An antibody Fv against a charged helical surface of an actinomycete oxidoreductase

A surface that mixes charged and nonpolar side chains poses two problems for a binder: the nonpolar groups must be covered closely, and any charge taken out of water needs a new partner. The largely helical site studied here, on an FAD-dependent pyridine nucleotide-disulfide oxidoreductase from Actinomycetes, was of this kind, with arginines and carboxylates lying among alanines and larger aliphatic residues.

The target sequence, possibly a single domain of the enzyme, was: MAVPVQDLRQLLDSAEPGAALVHVEGRYVVAGSAELDTPELRGALSVVTREELLERAGGQPVAERDLEEIAAALAAAVDNRGG

The starting Fv was: VH: EVQLVQSGAEVKKPGSSVKVSCKASGGSFKRYSISWVRQAPGQGLEWMGAIDNLFDVPNYAQKFQGRVTITADESTSTAYMELSSLRSEDTAVYYCARDRGFSSSLEYWGQGTLVTVSS VL: NFMLTQPHSVSESPGKTVTISCTRSSGDISRDYVQWYQQRPGSAPTTVIYEDDKRPSGVPDRFSGSIDSSSNSASLTISGLKTEDEADYYCQSSDYSILTRVFGGGTKLTVL

Predicted complex (target, then binder):
Amino acid sequence: MAVPVQDLRQLLDSAEPGAALVHVEGRYVVAGSAELDTPELRGALSVVTREELLERAGGQPVAERDLEEIAAALAAAVDNRGG
Amino acid sequence: EVQLVQSGAEVKKPGSSVKVSCKASGGSFKRYSISWVRQAPGQGLEWMGAIDNLFDVPNYAQKFQGRVTITADESTSTAYMELSSLRSEDTAVYYCARDRGFSSSLEYWGQGTLVTVSS
Amino acid sequence: NFMLTQPHSVSESPGKTVTISCTRSSGDISRDYVQWYQQRPGSAPTTVIYEDDKRPSGVPDRFSGSIDSSSNSASLTISGLKTEDEADYYCQSSDYSILTRVFGGGTKLTVL
């Protein structure tokens, strides 16, 4: 299950408190903590938070090749968790 | 200062398993991946697989899929590689190595663990 | 799934320049980073080039890396050869689609 690099870029650029990438009903969504509590994202599988992504990336700016590597690792993680 | 310290040499019989440990110190364990690379006597380097410590996701080279299991324990900053169904051609020095952050470079290497498989 | 092919051995005199090639069998070599490692007998490898052409701190500038897309290859060039450069050298690249690393077969450099 592929994780779009553009969604990771969107997550990095998010200003929302507690921003995370989640997987719900076959799609990836970037959401802040307030959105994660809504019925629309009920049952979403947490993929990665912005803070975790930055930690893995070693800060910004993040090269496209590095995001591709991270996306592949996250896709494997989602597959292992049944997402 | 980053250091990777591996468990000691092992002698194994064909058909058995070996589990090699790799304890990391001197840096953030979760930020980096740990790769396992082996080298048979007189031969080149062979990548076996890696674990991403932050995401807790292993990846394996196709050659070793089904025989290798790579795990990590964050609480002890230790990665493990277990190779099963050992054969004489699995005799090698097994290295753990840590990446340089995002780069694909394996910058820090353990001292190596000799595993000898003999009948 | 691809292979990286290196010459088995190269030799050259002190003060001269040597180039070690690393040819990728399939897929575009310029798509994925290439690293170069030096390994002396009895020791773990150390990085001499990362991300195609960058040197880690402490590696002399006489070591350089390059990519040639037309031959689908990478090269490690060592100028001003010294006897301490005698070692095995490995190229390494990745396949991001399956999250794997691939090493070349290695090149034994002899400094005569």
């Amino acid at each position: 299950m592929a994780v779009p690099v553009q969604d990771l870029r969107q997550l990095l650029d998010s200003a929302e408190p507690g921003a995370a990438l989640v997987h719900v009903e076959g799609r990836y969504v970037v959401a802040g903590s307030a959105e994660l509590d809504t019925p629309e994202l009920r049952g979403a599988l947490s993929v990665v938070t912005r803070e975790e992504l930055l930690e893995r990336a070693g800060g910004q700016p993040v090269a496209e090749r590095d995001l591709e590597e991270i996306a592949a690792a996250l896709a494997a993680a989602v597959d292992n968790r049944g997402g | 200062e980053v250091q990777l310290v591996q468990s000691g040499a092992e002698v194994k019989k064909p058909g058995s398993s070996v589990k090699v440990s790799c304890k990391a110190s001197g840096g953030s364990f979760k930020r980096y991946s740990i790769s396992w690379v082996r080298q048979a006597p007189g031969q080149g380097l062979e990548w076996m697989g890696a674990i991403d410590n932050l995401f807790d996701v292993p990846n394996y080279a196709q050659k070793f899929q089904g025989r290798v299991t790579i795990t990590a324990d964050e609480s002890t900053s230790t990665a493990y590689m277990e190779l099963s169904s050992l054969r004489s051609e699995d005799t090698a020095v097994y290295y753990c190595a840590r990446d340089r952050g995002f780069s694909s470079s394996l910058e820090y290497w353990g001292q190596g663990t000799l595993v000898t498989v003999s009948s | 799934n691809f292979m990286l092919t290196q010459p088995h051995s190269v030799s050259e005199s002190p003060g001269k320049t040597v180039t070690i090639s690393c040819t990728r069998s399939s897929g575009d070599i310029s798509r994925d980073y290439v690293q170069w490692y030096q390994q002396r007998p009895g020791s773990a490898p150390t990085t001499v080039i990362y991300e195609d052409d960058k040197r880690p701190s402490g590696v002399p500038d006489r070591f350089s890396g390059s990519i040639d897309s037309s031959s689908n290859s990478a090269s490690l060039t060592i100028s001003g050869l010294k006897t301490e450069d005698e070692a095995d050298y490995y190229c390494q690249s990745s396949d991001y689609s399956i999250l794997t690393r691939v090493f070349g077969g290695g090149t034994k450099l002899t400094v005569l």

All structures and binding outcomes reported here were computed by a model, and none was measured. Numbering is sequential along each chain rather than by an antibody scheme; binder residues carry the prefix VH or VL, and unprefixed residues belong to the target.

In the starting complex, VH Asp52 formed a salt bridge with Arg56, while VH Leu54, VH Phe55 and VH Val57 in CDR-H2 and VH Phe102 in CDR-H3 supplied nonpolar packing. The VL loops met Arg65, Glu69, Ala72 and Ala73. Each design was made from, and compared with, the best sequence so far, termed the parent, which was replaced only when predicted binding improved.

1. After VH V57I + VL Y96N, predicted binding was reduced. VH Val57 had rested against Ala76 and Ala77, and VL Tyr96 against Glu69. The variant could not be placed reliably, so its contacts were unknown. Loss of the aromatic ring or a poor fit of isoleucine against the helix may have been responsible.

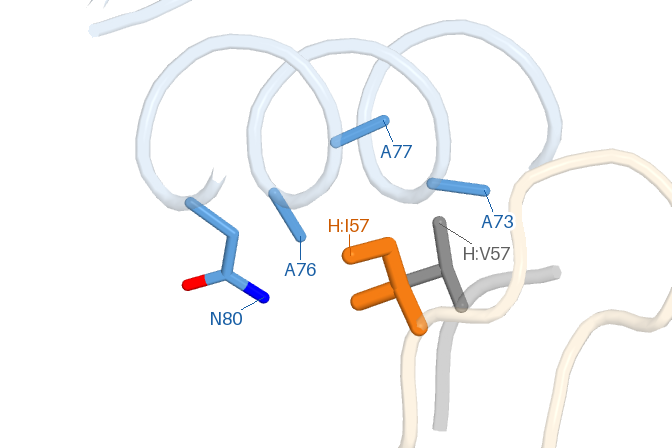
VH V57I near Ala76 and Ala77, with the old side chain in gray, the new one in orange and target residues in blue. Only one of the repeated predictions is pictured each time, with dashes for its possible hydrogen bonds; the text counts only contacts that most of the models share.

2. Given VH Y32H + VH E107D + VL D95R, the design was expected to fall short of the parent in binding. None of the original residues had touched the target consistently, and the variant had no well-defined binding mode, so contacts did not explain the result.

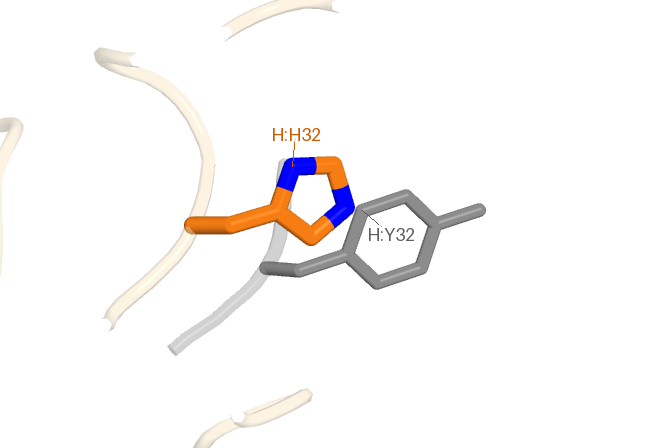
VH Y32H, with no target residue near enough to be drawn.

3. VH R31Q + VH F55Y made modelled binding weaker. VH Arg31 had only grazed the target, whereas VH Phe55 had packed against Val48, Arg56, Ile70 and Leu74. The new geometry was uncertain, but a hydroxyl in such largely nonpolar surroundings could have lost its water without finding a hydrogen-bond partner.

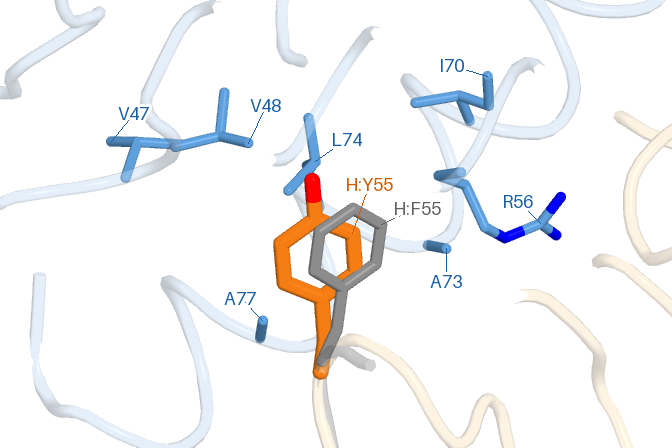
VH F55Y, overlaid among Val48, Arg56, Ile70 and Leu74.

4. The VH R31L + VH Y32H variant was predicted to be a stronger binder than the parent. Where VH Arg31 had skimmed the stretch from Glu55 to Gly58, leucine packed against Glu52 and Glu55, presumably using their methylene groups as a nonpolar surface. VH His32, like the tyrosine, made no steady contact, which pointed to the leucine without isolating its effect. Elsewhere, VL Glu51 came close to the like-charged Asp66. This design became the parent.

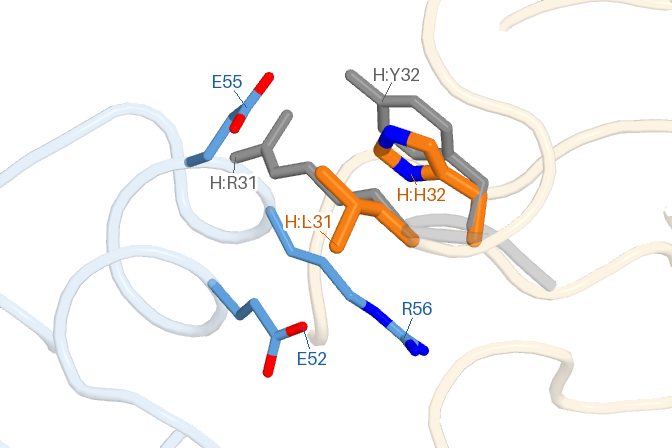
VH R31L + VH Y32H, overlaid beside Glu52, Glu55 and Arg56.

5. For VH G101L + VL Y96F, the interface was computed to bind worse. The backbone of VH Gly101 had hydrogen-bonded to Arg56, and VL Tyr96 had hydrogen-bonded to Glu68 while lying against it and Glu69. No dependable complex emerged. Leucine may have crowded the backbone contact, and phenylalanine lacked the tyrosine's hydrogen-bonding hydroxyl.

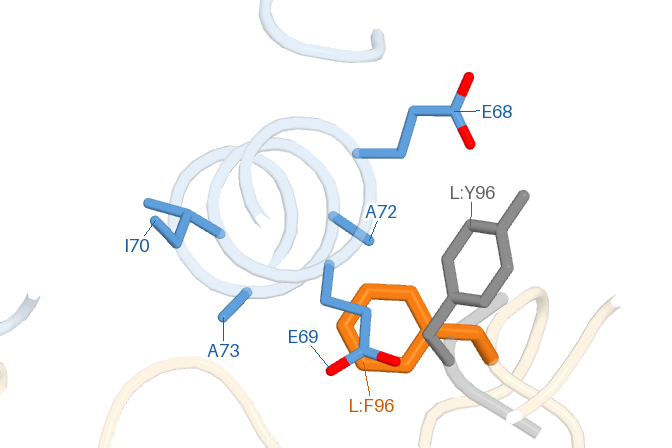
VL Y96F with Glu68, Glu69 and Ile70.

6. Binding after VL S30L + VL L99V was predicted to be greatly reduced. VL Ser30 had made a backbone hydrogen bond with Arg65, and VL Leu99 had covered Ala72 and Ala73. The shorter valine may have failed to reach these alanines, or leucine may have disturbed CDR-L1, but the variant's position was too uncertain to tell.

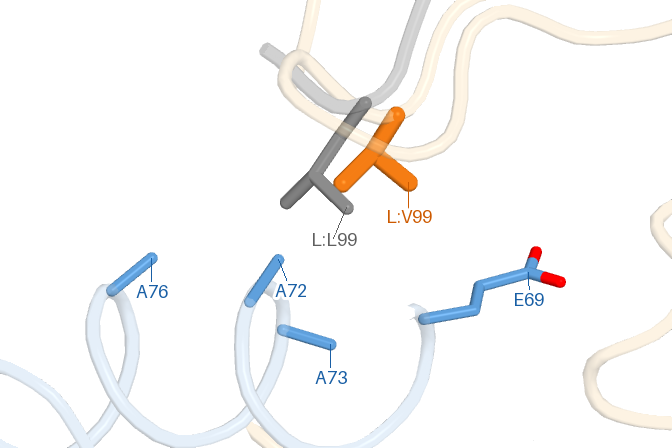
VL L99V facing Ala72 and Ala73.

7. With VH F102W + VH S103N, the design was expected to bind less well than the parent. VH Phe102 had lain among Leu53, Arg56, Ala57, Asp66 and Ile70, while VH Ser103 had only brushed Asp66 and Glu69. The new contacts were unresolved; plausibly, the indole was too large for a space that accommodated a phenyl ring.

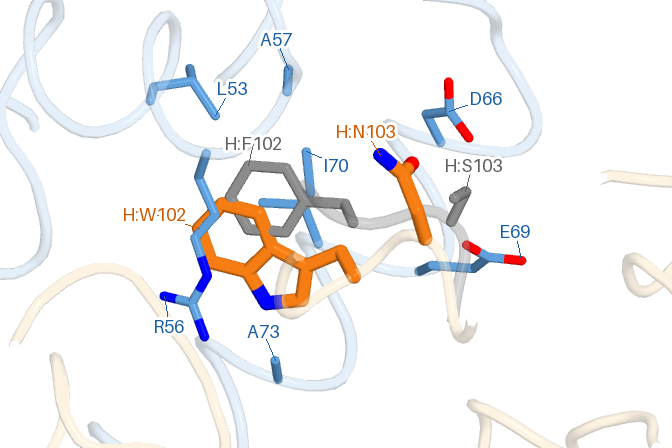
VH F102W + VH S103N with Leu53, Arg56, Asp66 and Ile70.

8. VH S33A + VH L54M + VL D95R made predicted binding much weaker. In the parent, VH Ser33 had lightly touched Arg56, VH Leu54 had packed against Glu52, and VL Asp95 had lacked a steady partner. The variant found no convincing placement, and these modest contacts did not account for so large a loss.

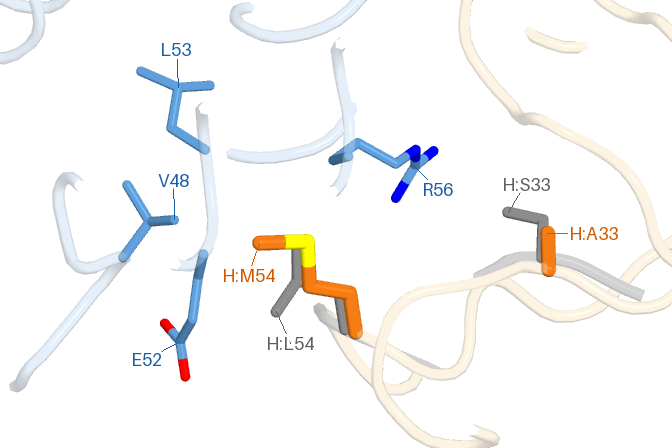
VH S33A + VH L54M near Val48, Glu52, Leu53 and Arg56.

9. The VH D56E + VH G101A variant was modelled as a weaker binder than the parent. VH Asp56 had made no persistent contact, whereas VH Gly101 had bonded to Arg56 through its backbone. Although no reliable structure was obtained, the result suggested, as with leucine, that this loop position needed glycine's small size or conformational freedom.

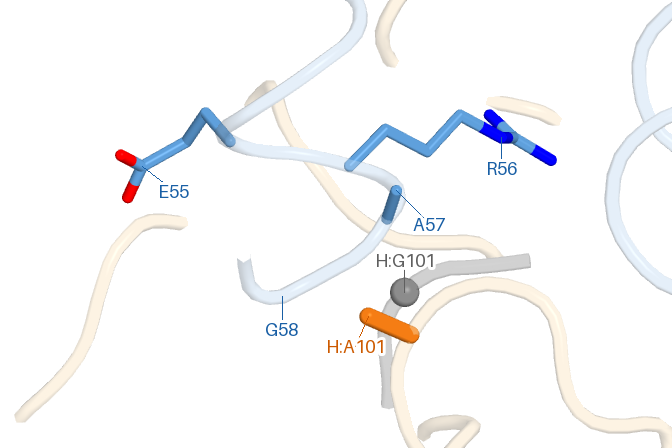
VH G101A beside Arg56, Ala57 and Gly58.

10. With VL S30W + VL Y33E, the interface was predicted to bind worse. VL Ser30 had hydrogen-bonded to Arg65, and VL Tyr33 had lain against Arg65 and Asp66. The new arrangement was undetermined. Glutamate may have traded ring packing for repulsion from Asp66, and the bulky tryptophan may have displaced the loop.

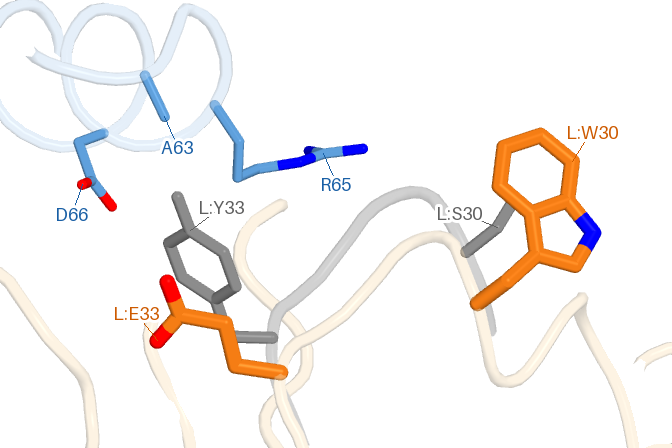
VL S30W + VL Y33E with Ala63, Arg65 and Asp66.

11. After VH D99R + VH G101A + VL S30T, computed binding was sharply reduced. VH Asp99 had been in marginal contact with Arg56, and the other two positions had made backbone hydrogen bonds with Arg56 and Arg65, respectively. The variant could not be positioned with confidence. A positive charge near Arg56 offered one explanation, and the renewed loss of glycine another.

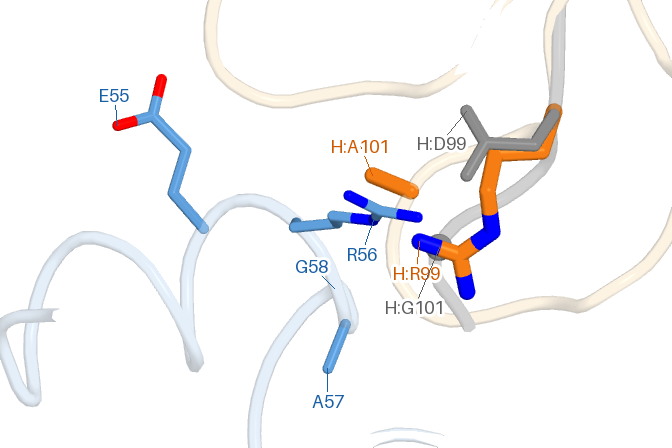
VH D99R + VH G101A, overlaid near Glu55, Arg56 and Ala57.

12. Given VH H32Q + VH V57Y, the design was expected to fall far short of the parent in binding. VH His32 had held no steady contact, while VH Val57 had met Ala76 and Ala77. Alanines let a partner approach a helix closely, so tyrosine may have been too bulky, though no trustworthy pose confirmed this.

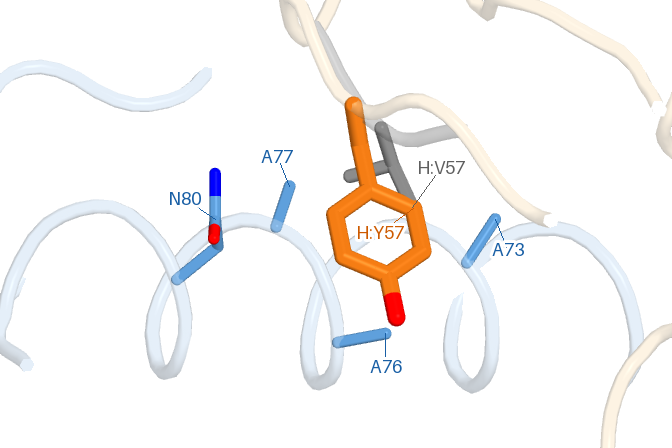
VH V57Y facing Ala73, Ala76, Ala77 and Asn80.

13. VH L31R + VH D99G weakened predicted binding. The reversion removed the leucine that had packed against Glu52 and Glu55, and glycine removed a carboxylate at the fringe of Arg56. The resulting contacts were unclear, but the outcome was consistent with leucine suiting this position better than arginine, despite the acidic neighbors.

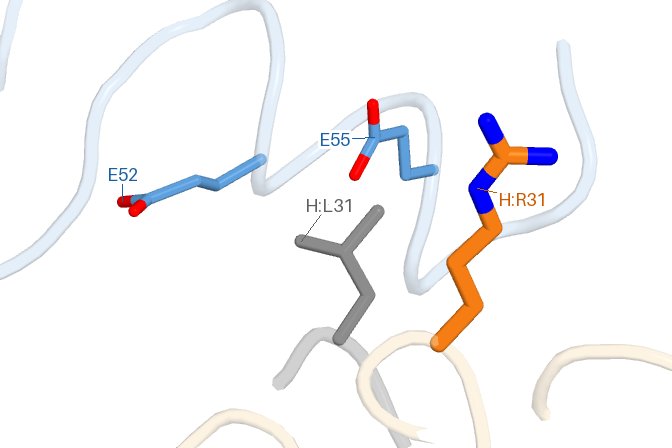
VH L31R beside Glu52 and Glu55.

14. The VH F102E + VH S104H variant was predicted to be a far weaker binder than the parent. VH Phe102 had spanned residues from Leu53 to Ile70, whereas VH Ser104 had scarcely reached Glu69. No clear binding mode remained. A carboxylate probably made a poor replacement for a ring amid aliphatic groups and next to Asp66.

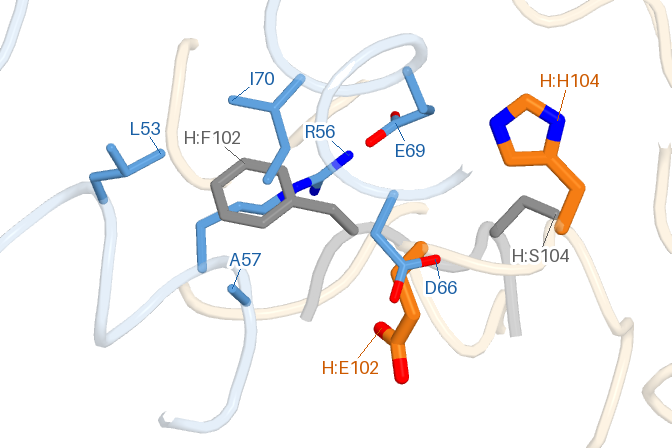
VH F102E + VH S104H with Leu53, Asp66, Glu69 and Ile70.

15. For VH L54I + VH S104G, the modelled interface bound much worse. VH Leu54 had packed against Glu52, and VH Ser104 had grazed Glu69. With the variant's placement unsettled, the size of the loss went unexplained, although β-branching in CDR-H2 or added flexibility in CDR-H3 could have contributed.

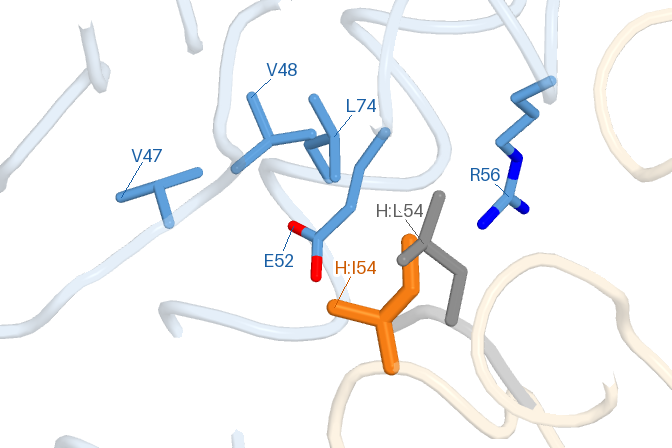
VH L54I among Val48, Glu52, Arg56 and Leu74.

16. Binding after VH S33A + VH L54M + VH V57L was predicted to be greatly improved. VH Met54 kept the contact with Glu52 and added Val48 and Arg56, perhaps because its flexible, unbranched chain could follow the surface. VH Leu57 packed against Ala76 but no longer Ala77, VH Ala33 still only brushed Arg56, and VH Ser28 gained a hydrogen bond to Glu55. Design 8 had shared the first two substitutions, so their effect apparently depended on what accompanied them. All three were carried forward.

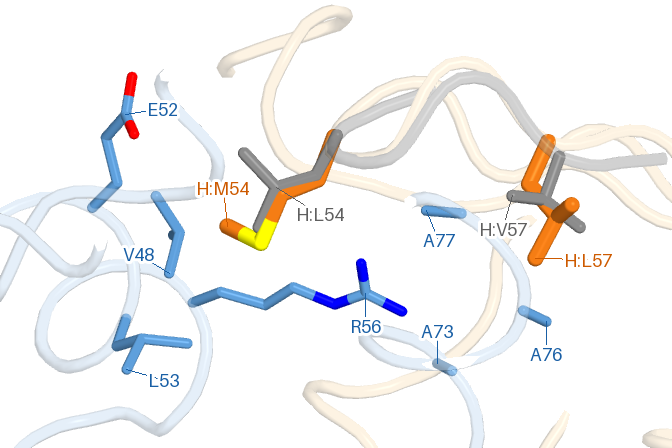
VH L54M + VH V57L with Val48, Glu52, Arg56 and Ala76.

17. Given VL R31K + VL D95R, the design was expected to surpass the parent in binding. The salt bridge from VL Arg31 to Glu68 was lost, and lysine found no steady partner. However, VL Arg95 packed against Glu69, where aspartate had made no lasting contact. VL Tyr96 gained packing against Ile70 and Ala73, and VL Ser97 a backbone hydrogen bond with Glu69. Charge reversal may have let CDR-L3 settle against this acidic helix, although designs 2 and 8 showed that it did not suffice in every background. Both substitutions were retained.

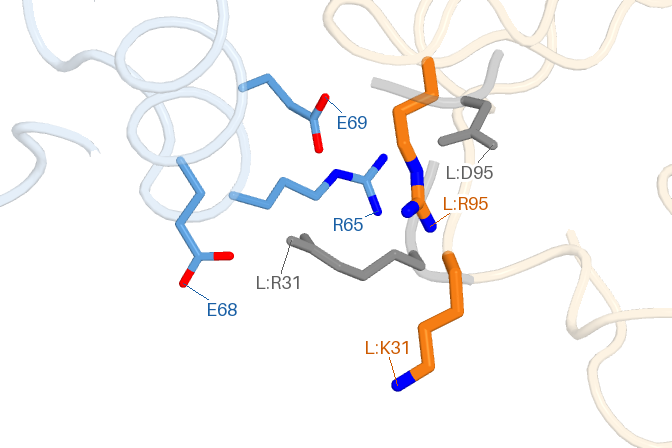
VL R31K + VL D95R near Arg65, Glu68 and Glu69.

18. VH N53L + VH M54L + VL R95I made computed binding far weaker. VH Met54 had touched Val48, Glu52, Leu53 and Arg56, but leucine reached only Arg56. VL Ile95 lost Glu69, and the contacts just gained by VL Tyr96 and VL Ser97 disappeared. Neither residue at VH position 53 engaged the target steadily. The loss therefore probably arose in one or both of the disrupted patches.

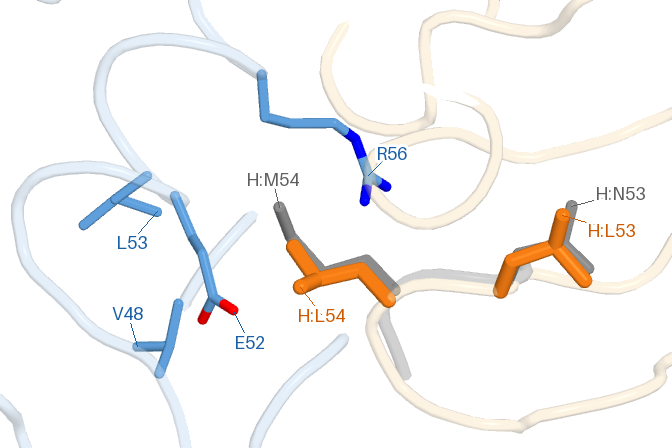
VH N53L + VH M54L with Val48, Glu52, Leu53 and Arg56.

Design 17 was the best overall and was predicted to bind far better than the starting Fv, with moderate confidence in its modelled interface. It carried VH R31L + Y32H + S33A + L54M + V57L and VL R31K + D95R.

Its sequence was: VH: EVQLVQSGAEVKKPGSSVKVSCKASGGSFKLHAISWVRQAPGQGLEWMGAIDNMFDLPNYAQKFQGRVTITADESTSTAYMELSSLRSEDTAVYYCARDRGFSSSLEYWGQGTLVTVSS VL: NFMLTQPHSVSESPGKTVTISCTRSSGDISKDYVQWYQQRPGSAPTTVIYEDDKRPSGVPDRFSGSIDSSSNSASLTISGLKTEDEADYYCQSSRYSILTRVFGGGTKLTVL

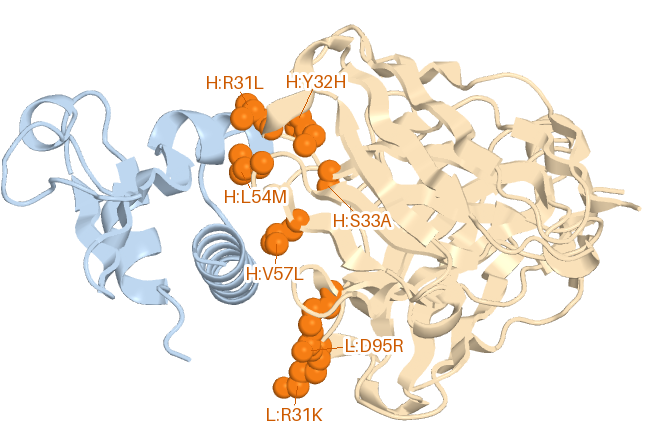
The final complex, with the target in pale blue, the binder in pale orange and side chains that differ from the start as orange spheres.

Taken together, the predictions favored a binder that engaged two patches. In the first, Arg56 received a salt bridge from VH Asp52, backbone hydrogen bonds from VH Leu31 and VH Gly101, and packing from VH His32. Nonpolar side chains surrounded these polar contacts: leucine at VH 31, flexible methionine at VH 54 and phenylalanine at VH 102. In the second, along the helix from Arg65 to Ala77, the predictions favored tyrosines at VL 33 and VL 96, arginine at VL 95 and serine at VL 97 beside Glu69, and phenylalanine at VH 55 and leucine at VH 57 over the alanine-rich stretch.

The predictions disfavored designs that replaced VH Gly101, enlarged either interface phenylalanine or made it polar, put isoleucine at VH 54 or VH 57 or tyrosine at VH 57, added carboxylates near Asp66, or altered VL Ser30 or VH Asp99. Because substitutions were always made in groups, these preferences remained inferences about combinations, and the same substitution could appear in both a predicted loss and a predicted gain.